Biochemist: The target is the ribosome-associated protein YbcJ from Desulfofustis: MEPICKHLRPPHFPTDDQMKEHVVEIGGYPIRLGQFLKHASVVSDGAAAKELIRTHRIEVNGVIETRRGRQLQPGDRVCFDTTCYICR

The starting antibody Fv, numbered sequentially along each heavy (HC) and light (LC) chain, is: VH: EVQLVESGGGLVQPGGSLRLSCAASGFSLSNSYMHWVRQAPGKGLEWVAYINTNNGYTYYADSVKGRFTISADTSKNTAYLQMNSLRAEDTAVYYCAREVFDPSRKTSAFAYWGQGTLVTVSS VL: DIQMTQSPSSLSASVGDRVTITCRASQSILNFLAWYQQKPGKAPKLLIYSASTLQSGVPSRFSGSRSGTDFTLTISSLQPEDFATYYCQQTLDRAGFTFGQGTKVEIK

Predicted complex (target, then binder):
């Protein structure tokens, strides 16, 4: 039986059960967290990167990071909310 | 259909303890940011705490830090707020809320709320 | 922490009026601003997120806008069911998603 509810649009807000990981290629190290967020297209500019970092939205390896100048290494995992970016 | 149902509120003396539950249905608590928000009688909304259920990270408002503990049991699809050393100023309706993310706008909001449970701290 | 200053604290209006509520953030919150409606005895309901994006199922008479750190909720034609208290909330700083103090809208 195909109930009518199967034709309903999913909720407008994004699905809550998705965790996304992306591998990001880094041309050279060291790279600072602020640079990385721009490079990975998490933000479009340095001002937005600064605001996201200082407001506790960014985790590095599972720990909130508030320093824009935090240096990253290959294998570091940078997460913005439910989306994570792996330094390669 | 997403639902959040709080329970565990009641009357308690100052210095006492209560544990609130927030039973979730219609979604998995895994990979969720769950929040508690309280509202004292006749007052506005005050954010209390959150838990990131993916990694267990928690954060608390200064007014409750050290006294309240937020937790989650994903196998029971339930979040909790353990409240210790309760004070008269903790009297409020306590809501649990789920933060939902819009990846295209890279923002979030509390899209789902429970109906609240009343905690009264009085001699 | 980021403080949200909401004005007015209350207002009275007639059905059909255009109603405007403002909220000012004490520092930049980008577009991380939500508006909630709360009726007596009920949980808050999300109206607008990302400053101007209407939540699904919310009537189109509600809209939001941003100018810098100033945010506005507008009800283009007030209806009897819009009698409620409205809250803004910054959703940027995870050290505490602070709310404005609320605006009570009363129908004359």
């Amino acid at each position: 039986m195909e109930p009518i509810c199967k034709h309903l649009r999913p909720p407008h807000f994004p699905t809550d059960d998705q965790m996304k990981e992306h591998v990001v290629e880094i041309g050279g190290y060291p790279i600072r967290l602020g640079q990385f967020l721009k490079h990975a297209s998490v933000v479009s500019d340095g001002a937005a990167a600064k605001e996201l970092i200082r407001t506790h939205r960014i985790e590095v390896n599972g720990v909130i990071e508030t320093r824009r100048g935090r240096q990253l290494q290959p294998g570091d995992r940078v997460c913005f909310d439910t989306t994570c970016y792996i330094c390669r | 259909e997403v639902q959040l149902v709080e329970s565990g509120g009641g009357l308690v003396q100052p210095g006492g303890s209560l544990r609130l539950s927030c039973a979730a249905s219609g979604f998995s608590l895994s990979n969720s940011y769950m929040h508690w928000v309280r509202q004292a009688p006749g007052k506005g909304l005050e954010w209390v705490a959150y838990i990131n259920t993916n990694n267990g990270y928690t954060y608390y408002a200064d007014s409750v830090k050290g006294r309240f503990t937020i937790s989650a049991d994903t196998s029971k699809n339930t979040a909790y707020l353990q409240m210790n050393s309760l004070r008269a100023e903790d009297t409020a309706v306590y809501y649990c809320a789920r933060e939902v993310f819009d990846p295209s706008r890279k923002t979030s909001a509390f899209a789902y709320w429970g109906q609240g449970t009343l905690v009264t701290v009085s001699s | 922490d980021i403080q949200m200053t909401q004005s007015p604290s209350s207002l009275s209006a007639s059905v059909g009026d255009r109603v405007t509520i403002t909220c000012r953030a004490s520092q930049s919150i980008l577009n991380f601003l939500a508006w909630y409606q709360q009726k007596p005895g009920k949980a808050p309901k999300l109206l607008i997120y990302s400053a101007s994006t209407l939540q699904s199922g919310v009537p189109s008479r509600f809209s939001g806008s941003r100018s810098g750190t100033d945010f506005t909720l507008t009800i283009s034609s007030l209806q009897p069911e819009d009698f409620a208290t409205y809250y803004c909330q910054q959703t940027l700083d995870r050290a505490g998603f602070t709310f404005g103090q609320g605006t009570k809208v009363e129908i004359k």

Structural biologist: Every structure and binding outcome here is predicted from a model, not measured.

Biochemist: The first design combines HC N31S, HC S104D and LC Y49I. HC Asn31 grazes target Met19, HC Ser104 has no steady partner, and LC Tyr49 rests on target His12 and Phe13. What is your best estimate for binding?

Structural biologist: It strengthens, by this estimate, making this the working design. HC Asp104 forms a salt bridge with target Arg9, LC Ile49 sits against target Pro11 and Phe13, and HC Ser31 makes only glancing contacts. The charge pair and nonpolar fit may both help.

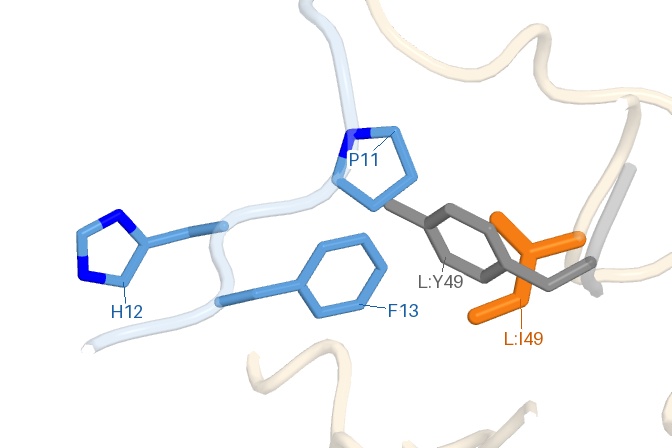
LC Y49I beside target Pro11, His12 and Phe13, with the old side chain gray, the new orange and the target blue. Dashes in these pictures mark polar contacts in a single prediction; the text follows the consensus of the predictions, so the two can differ.

Biochemist: Next come HC Y57R and LC L54N. HC Tyr57 lies against target Glu59, Val63 and Ile64, hydrogen-bonding to the last one's backbone; LC Leu54 brushes target Pro10 and Pro11. How would you classify this?

Structural biologist: Affinity-enhancing, as predicted, so both changes stay. HC Arg57 pairs with target Glu59, hydrogen-bonds to the Gly62 backbone and still touches Ile64. LC Asn54 has no steady contact, so arginine's complementary charge is the likelier cause.

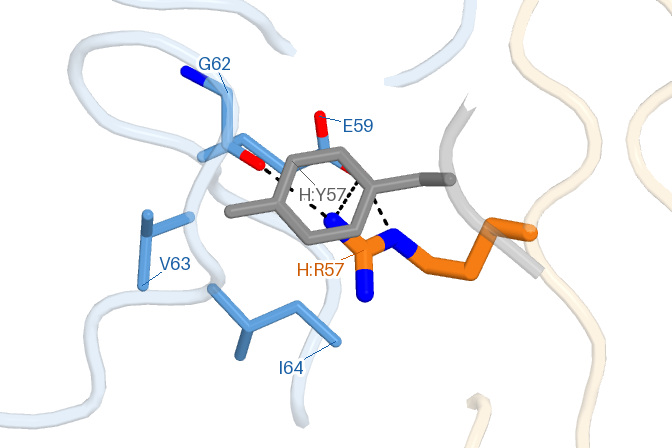
HC Y57R with target Glu59, Gly62, Val63 and Ile64.

Biochemist: Take LC F32M, L92I and D93G. LC Phe32 touches target Leu52 and Arg57. LC Leu92 and Asp93 both touch target Thr55, and hydrogen-bond to target Arg57 (via the binder's backbone) and His56, respectively. Stronger or weaker?

Structural biologist: Much weaker, in prediction, so we drop them. No reliable pose emerges. Losing the ring and loosening the neighboring loop with glycine could both matter.

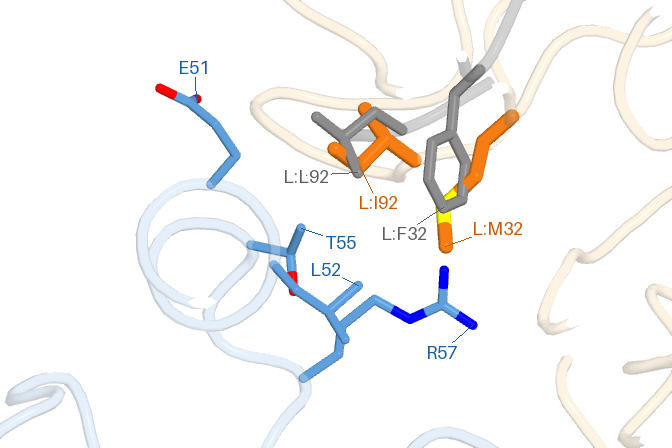
LC L92I and F32M near target Glu51, Leu52, Thr55 and Arg57.

Biochemist: LC Ser28 touches target Glu51, and LC Phe97 skims target Arg57. Which way would LC S28T with F97L move binding?

Structural biologist: Downward, the model says, so neither stays. LC Thr28 keeps its contact, but LC Leu97 has none, and salt bridges to target Arg57 and Asp81 disappear elsewhere. The phenylalanine may support neighboring loops.

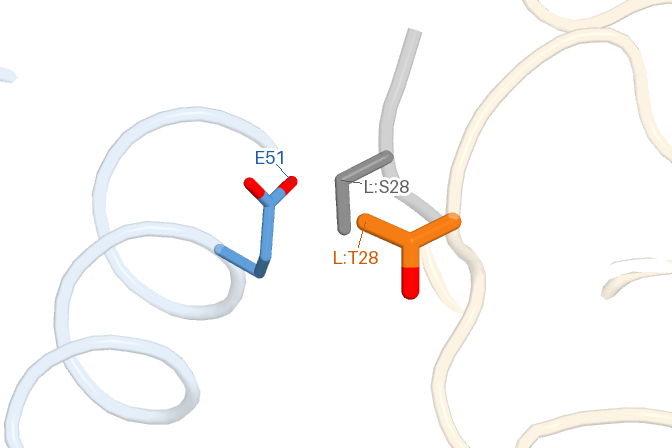
LC S28T beside target Glu51.

Biochemist: Would HC Y33W with LC S28L improve the working design? HC Tyr33 rests on target Asp81, and LC Ser28 on target Glu51.

Structural biologist: No, a predicted setback, which we discard. HC Trp33 reaches target Thr82 as well as Asp81, and LC Leu28 still meets target Glu51. Greasy bulk probably suits these acidic partners poorly.

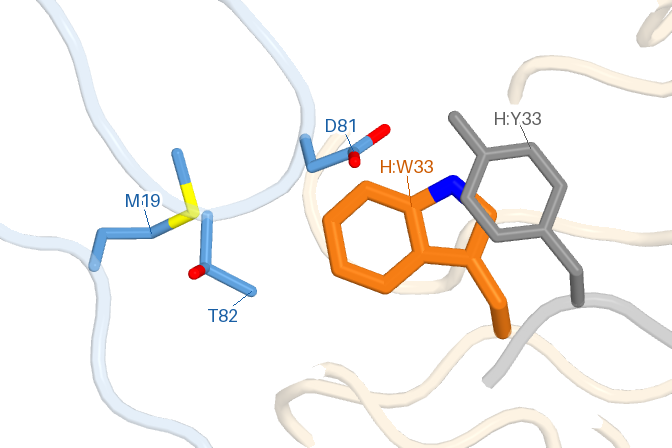
HC Y33W with target Met19, Asp81 and Thr82.

Biochemist: What is the impact of HC F27P, HC Y33I and LC S56R? Of the old residues, only HC Tyr33 has a steady contact, with target Asp81.

Structural biologist: Strongly negative, most likely, so they go. The pose shifts: HC Pro27 meets target Thr15, while HC Ile33 and LC Arg56 find no partner. Leaving target Asp81 less covered may hurt, as may proline's backbone constraint.

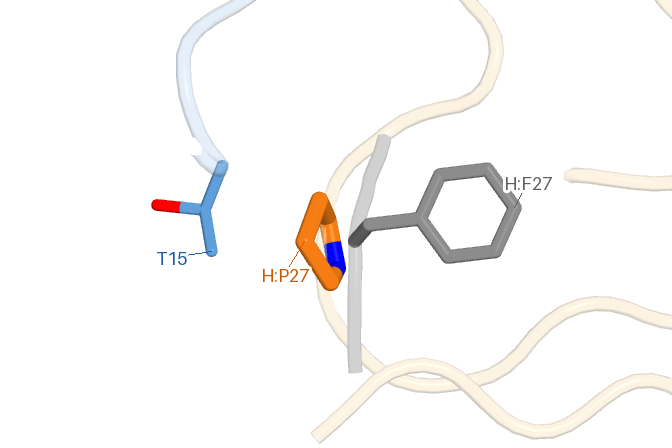
HC F27P near target Thr15, with the old binder overlaid on the new pose.

Biochemist: HC Tyr112 has no steady contact, while LC Phe32 meets target Leu52 and Arg57. What is your estimate for HC Y112F with LC F32R?

Structural biologist: Binding weakens sharply, by this estimate, and we keep neither. The pose is uncertain, but arginine would plausibly be unwelcome beside a leucine and another positive charge.

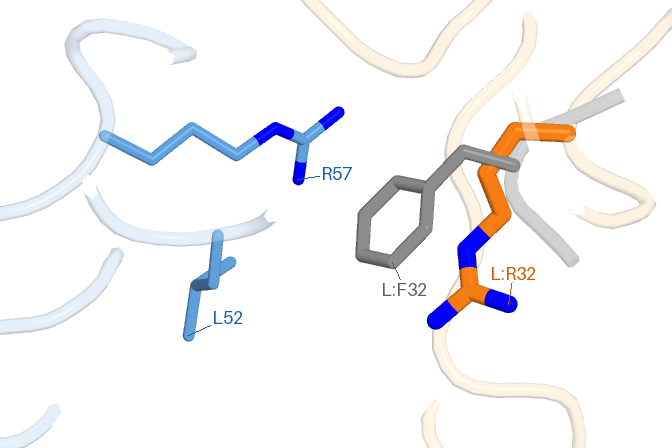
LC F32R near target Leu52 and Arg57.

Biochemist: Classify HC R57Y, LC Q55L and LC D93S. HC Arg57 holds target Glu59, Gly62 and Ile64; LC Gln55 has no steady partner; LC Asp93 contacts target Thr55 and His56.

Structural biologist: Strongly affinity-reducing in the model, so we move on. HC Tyr57 retains only target Ile64, and LC Ser93 only target Thr55. LC Leu55 gains target Phe13, apparently too little to offset the lost salt bridges and hydrogen bonds.

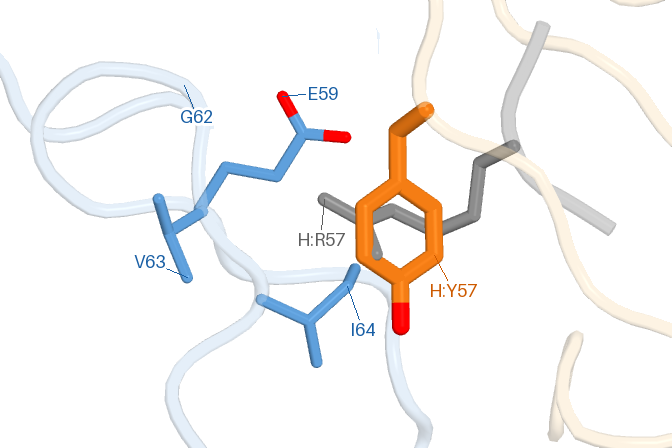
HC R57Y with target Glu59, Gly62, Val63 and Ile64.

Biochemist: HC Asn55 hydrogen-bonds to target Glu59, HC Ser108 grazes target Arg57, and LC Phe32 lies against target Leu52 and Arg57. Do HC N55Y, HC S108N and LC F32L give a stronger or weaker binder?

Structural biologist: A far weaker one is predicted, and it is set aside. Without a dependable pose, I can't separate the replaced hydrogen-bond donor from the missing ring or the third change.

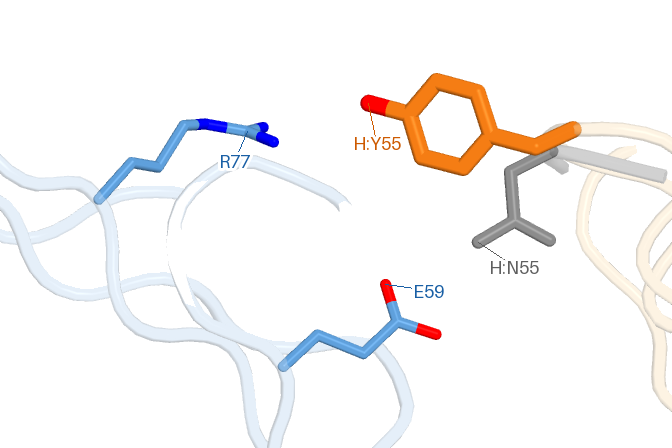
HC N55Y near target Glu59 and Arg77, overlaid on the earlier pose.

Biochemist: Where do LC L30V, D93L and F97Q move binding? The old residues touch target Ala48 and Glu51, Thr55 and His56, and, faintly, Arg57, respectively.

Structural biologist: Steeply downward, by prediction, so none stays. The model finds no convincing pose. Shortening one nonpolar contact while swapping polarity at two loop positions may spoil the fit.

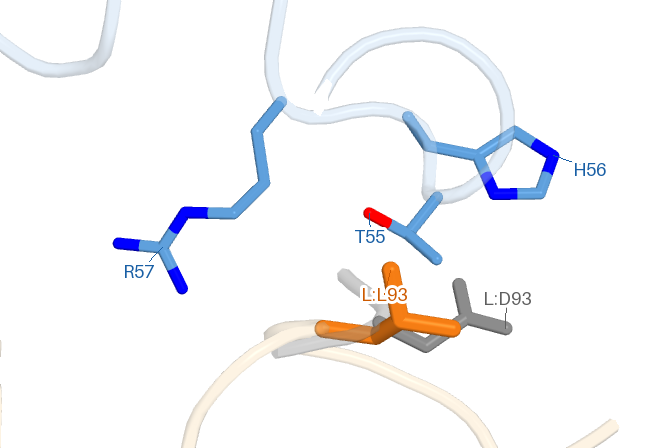
LC D93L near target Thr55, His56 and Arg57, overlaid on the earlier pose.

Biochemist: Neither HC Val100 nor LC Ser56 has a steady contact here. Would HC V100I with LC S56Y be an improvement?

Structural biologist: No, a lateral move in prediction; the working design stands. HC Ile100 remains unpartnered, and LC Tyr56 reaches target Pro10, a contact that seems to add little.

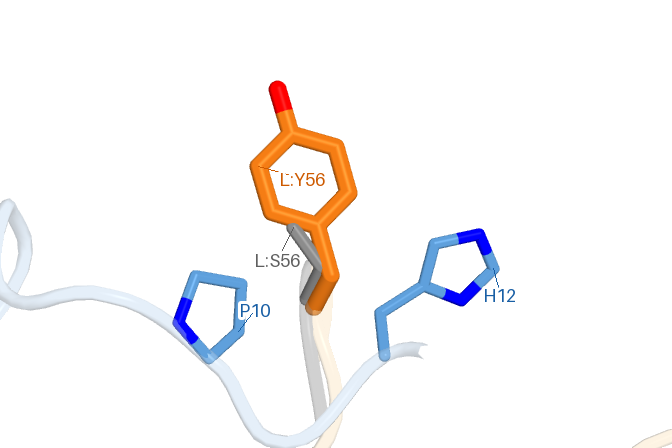
LC S56Y near target Pro10 and His12, with the old binder overlaid on the new pose.

Biochemist: How would you describe HC Y112E with LC F32Y? HC Tyr112 is unpartnered, and LC Phe32 touches target Leu52 and Arg57.

Structural biologist: Negative, most likely, so we decline it. LC Tyr32 keeps both contacts and HC Glu112 makes none, while HC Lys106 loses target Val42. The contacts don't clearly explain the decline.

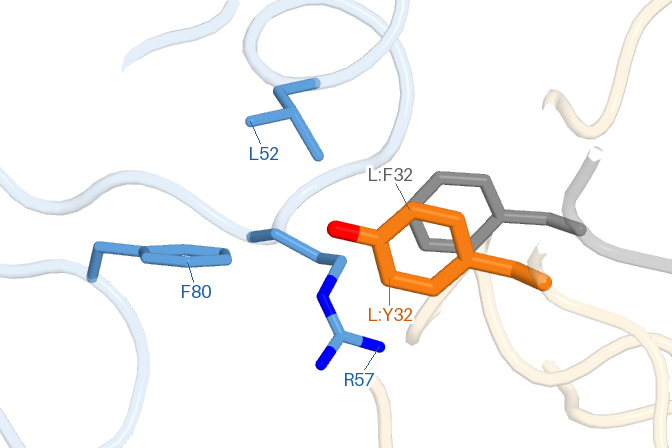
LC F32Y with target Leu52, Arg57 and Phe80.

Biochemist: HC Tyr33 sits on target Asp81, and LC Ala95 on target His56. Your estimate for HC Y33K with LC A95R?

Structural biologist: Binding strengthens, by this estimate, and this becomes the working design. HC Lys33 forms a salt bridge with target Asp81; LC Arg95 keeps target His56 and hydrogen-bonds to the Arg54 backbone. These gains seem to outweigh losses around target Arg57 and the hydrogen bond from LC Asp93.

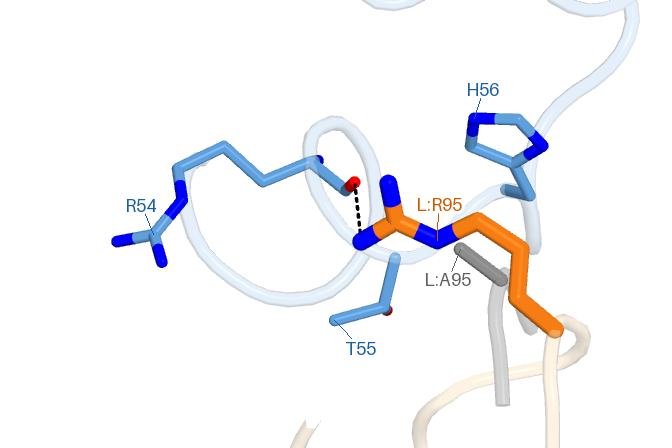
LC A95R with target Arg54, Thr55 and His56.

Biochemist: Classify HC S32P, HC R57F and LC L92F. HC Ser32 brushes target Asp17, HC Arg57 engages target Glu59, Gly62 and Ile64, and LC Leu92 touches target Thr55.

Structural biologist: Severely affinity-reducing, as computed, so we discard them. No trustworthy pose appears. Phenylalanine cannot reproduce arginine's polar bonds, though the other changes may share the blame.

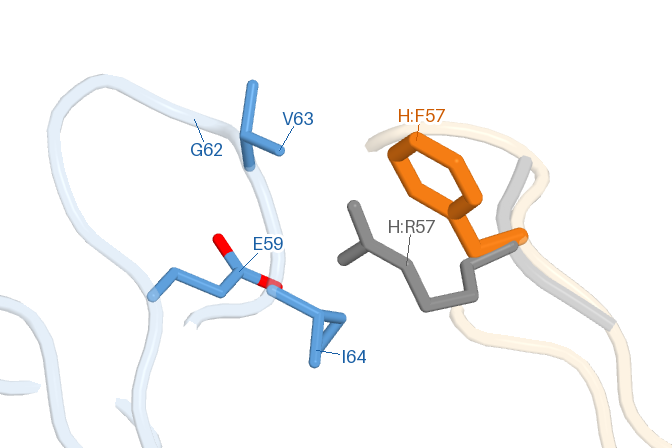
HC R57F near target Glu59, Gly62 and Ile64, overlaid on the earlier pose.

Biochemist: HC Ser31 now touches target Asp17, HC Val100 target Phe13, and LC Arg95 target Arg54 and His56. With HC S31N, HC V100S and LC R95K, stronger or weaker?

Structural biologist: Neither; predicted binding is comparable, so the working design remains. Each replacement keeps its packing partner, but LC Lys95 lacks the backbone hydrogen bond, suggesting that bond is dispensable.

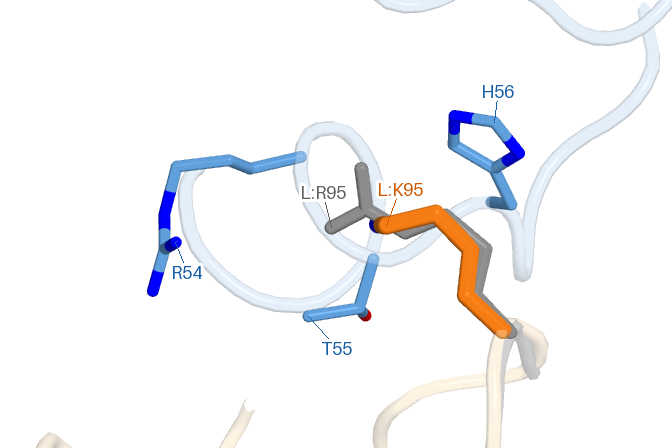
LC R95K with target Arg54, Thr55 and His56.

Biochemist: HC Ser108 hydrogen-bonds to target Arg57, and HC Ala111 touches target Phe13. Which direction for HC S108Y with A111V?

Structural biologist: Far downward, in the model, so neither is kept. HC Tyr108 lies against target Arg57, Phe80 and Asp81, hydrogen-bonding to Asp81 instead, and HC Val111 retains target Phe13. The added contacts don't explain the drop; crowding might.

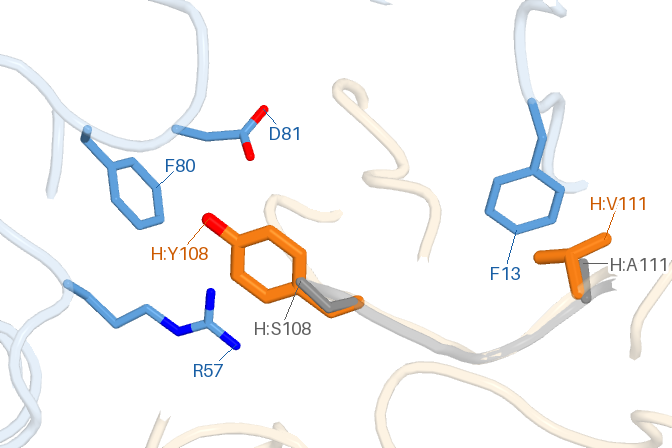
HC S108Y and A111V with target Phe13, Arg57, Phe80 and Asp81.

Biochemist: Which design is best overall?

Structural biologist: The one carrying HC N31S, Y33K, Y57R and S104D with LC Y49I, L54N and A95R. It has a confident modelled interface and is predicted to bind far better than the start.

Its sequence is: VH: EVQLVESGGGLVQPGGSLRLSCAASGFSLSSSKMHWVRQAPGKGLEWVAYINTNNGRTYYADSVKGRFTISADTSKNTAYLQMNSLRAEDTAVYYCAREVFDPDRKTSAFAYWGQGTLVTVSS VL: DIQMTQSPSSLSASVGDRVTITCRASQSILNFLAWYQQKPGKAPKLLIISASTNQSGVPSRFSGSRSGTDFTLTISSLQPEDFATYYCQQTLDRRGFTFGQGTKVEIK

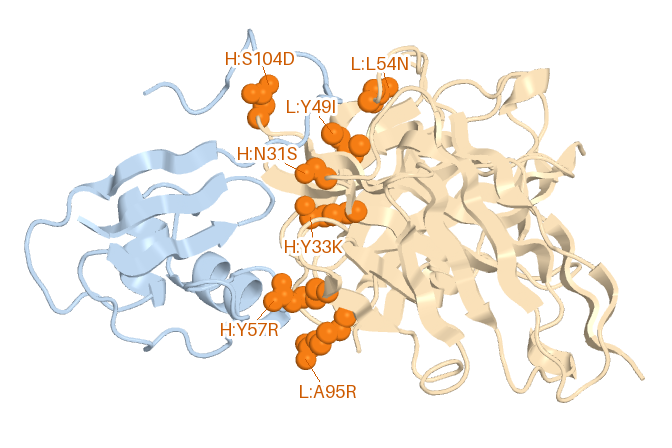
The final complex, with the target pale blue, the binder pale orange and side chains differing from the start as orange spheres.

Biochemist: What does this target want from a binder?

Structural biologist: The predictions favor complementary charges: HC Lys33 for target Asp81, HC Arg57 for target Glu59 and HC Asp104 for target Arg9. They favor nonpolar cover for target Pro11 and Phe13, as LC Ile49 provides, and phenylalanine at LC 32 against target Leu52. Along target Arg54 to Arg57, keep the loop containing LC Leu92 and Asp93, with arginine or lysine at LC 95.

Avoid aromatics at HC 57, hydrophobic replacements at HC 33, extra bulk at HC 108 and 111, and substitutions at LC 32, 93 and 97. Because the changes come in groups, each single-position preference remains an inference.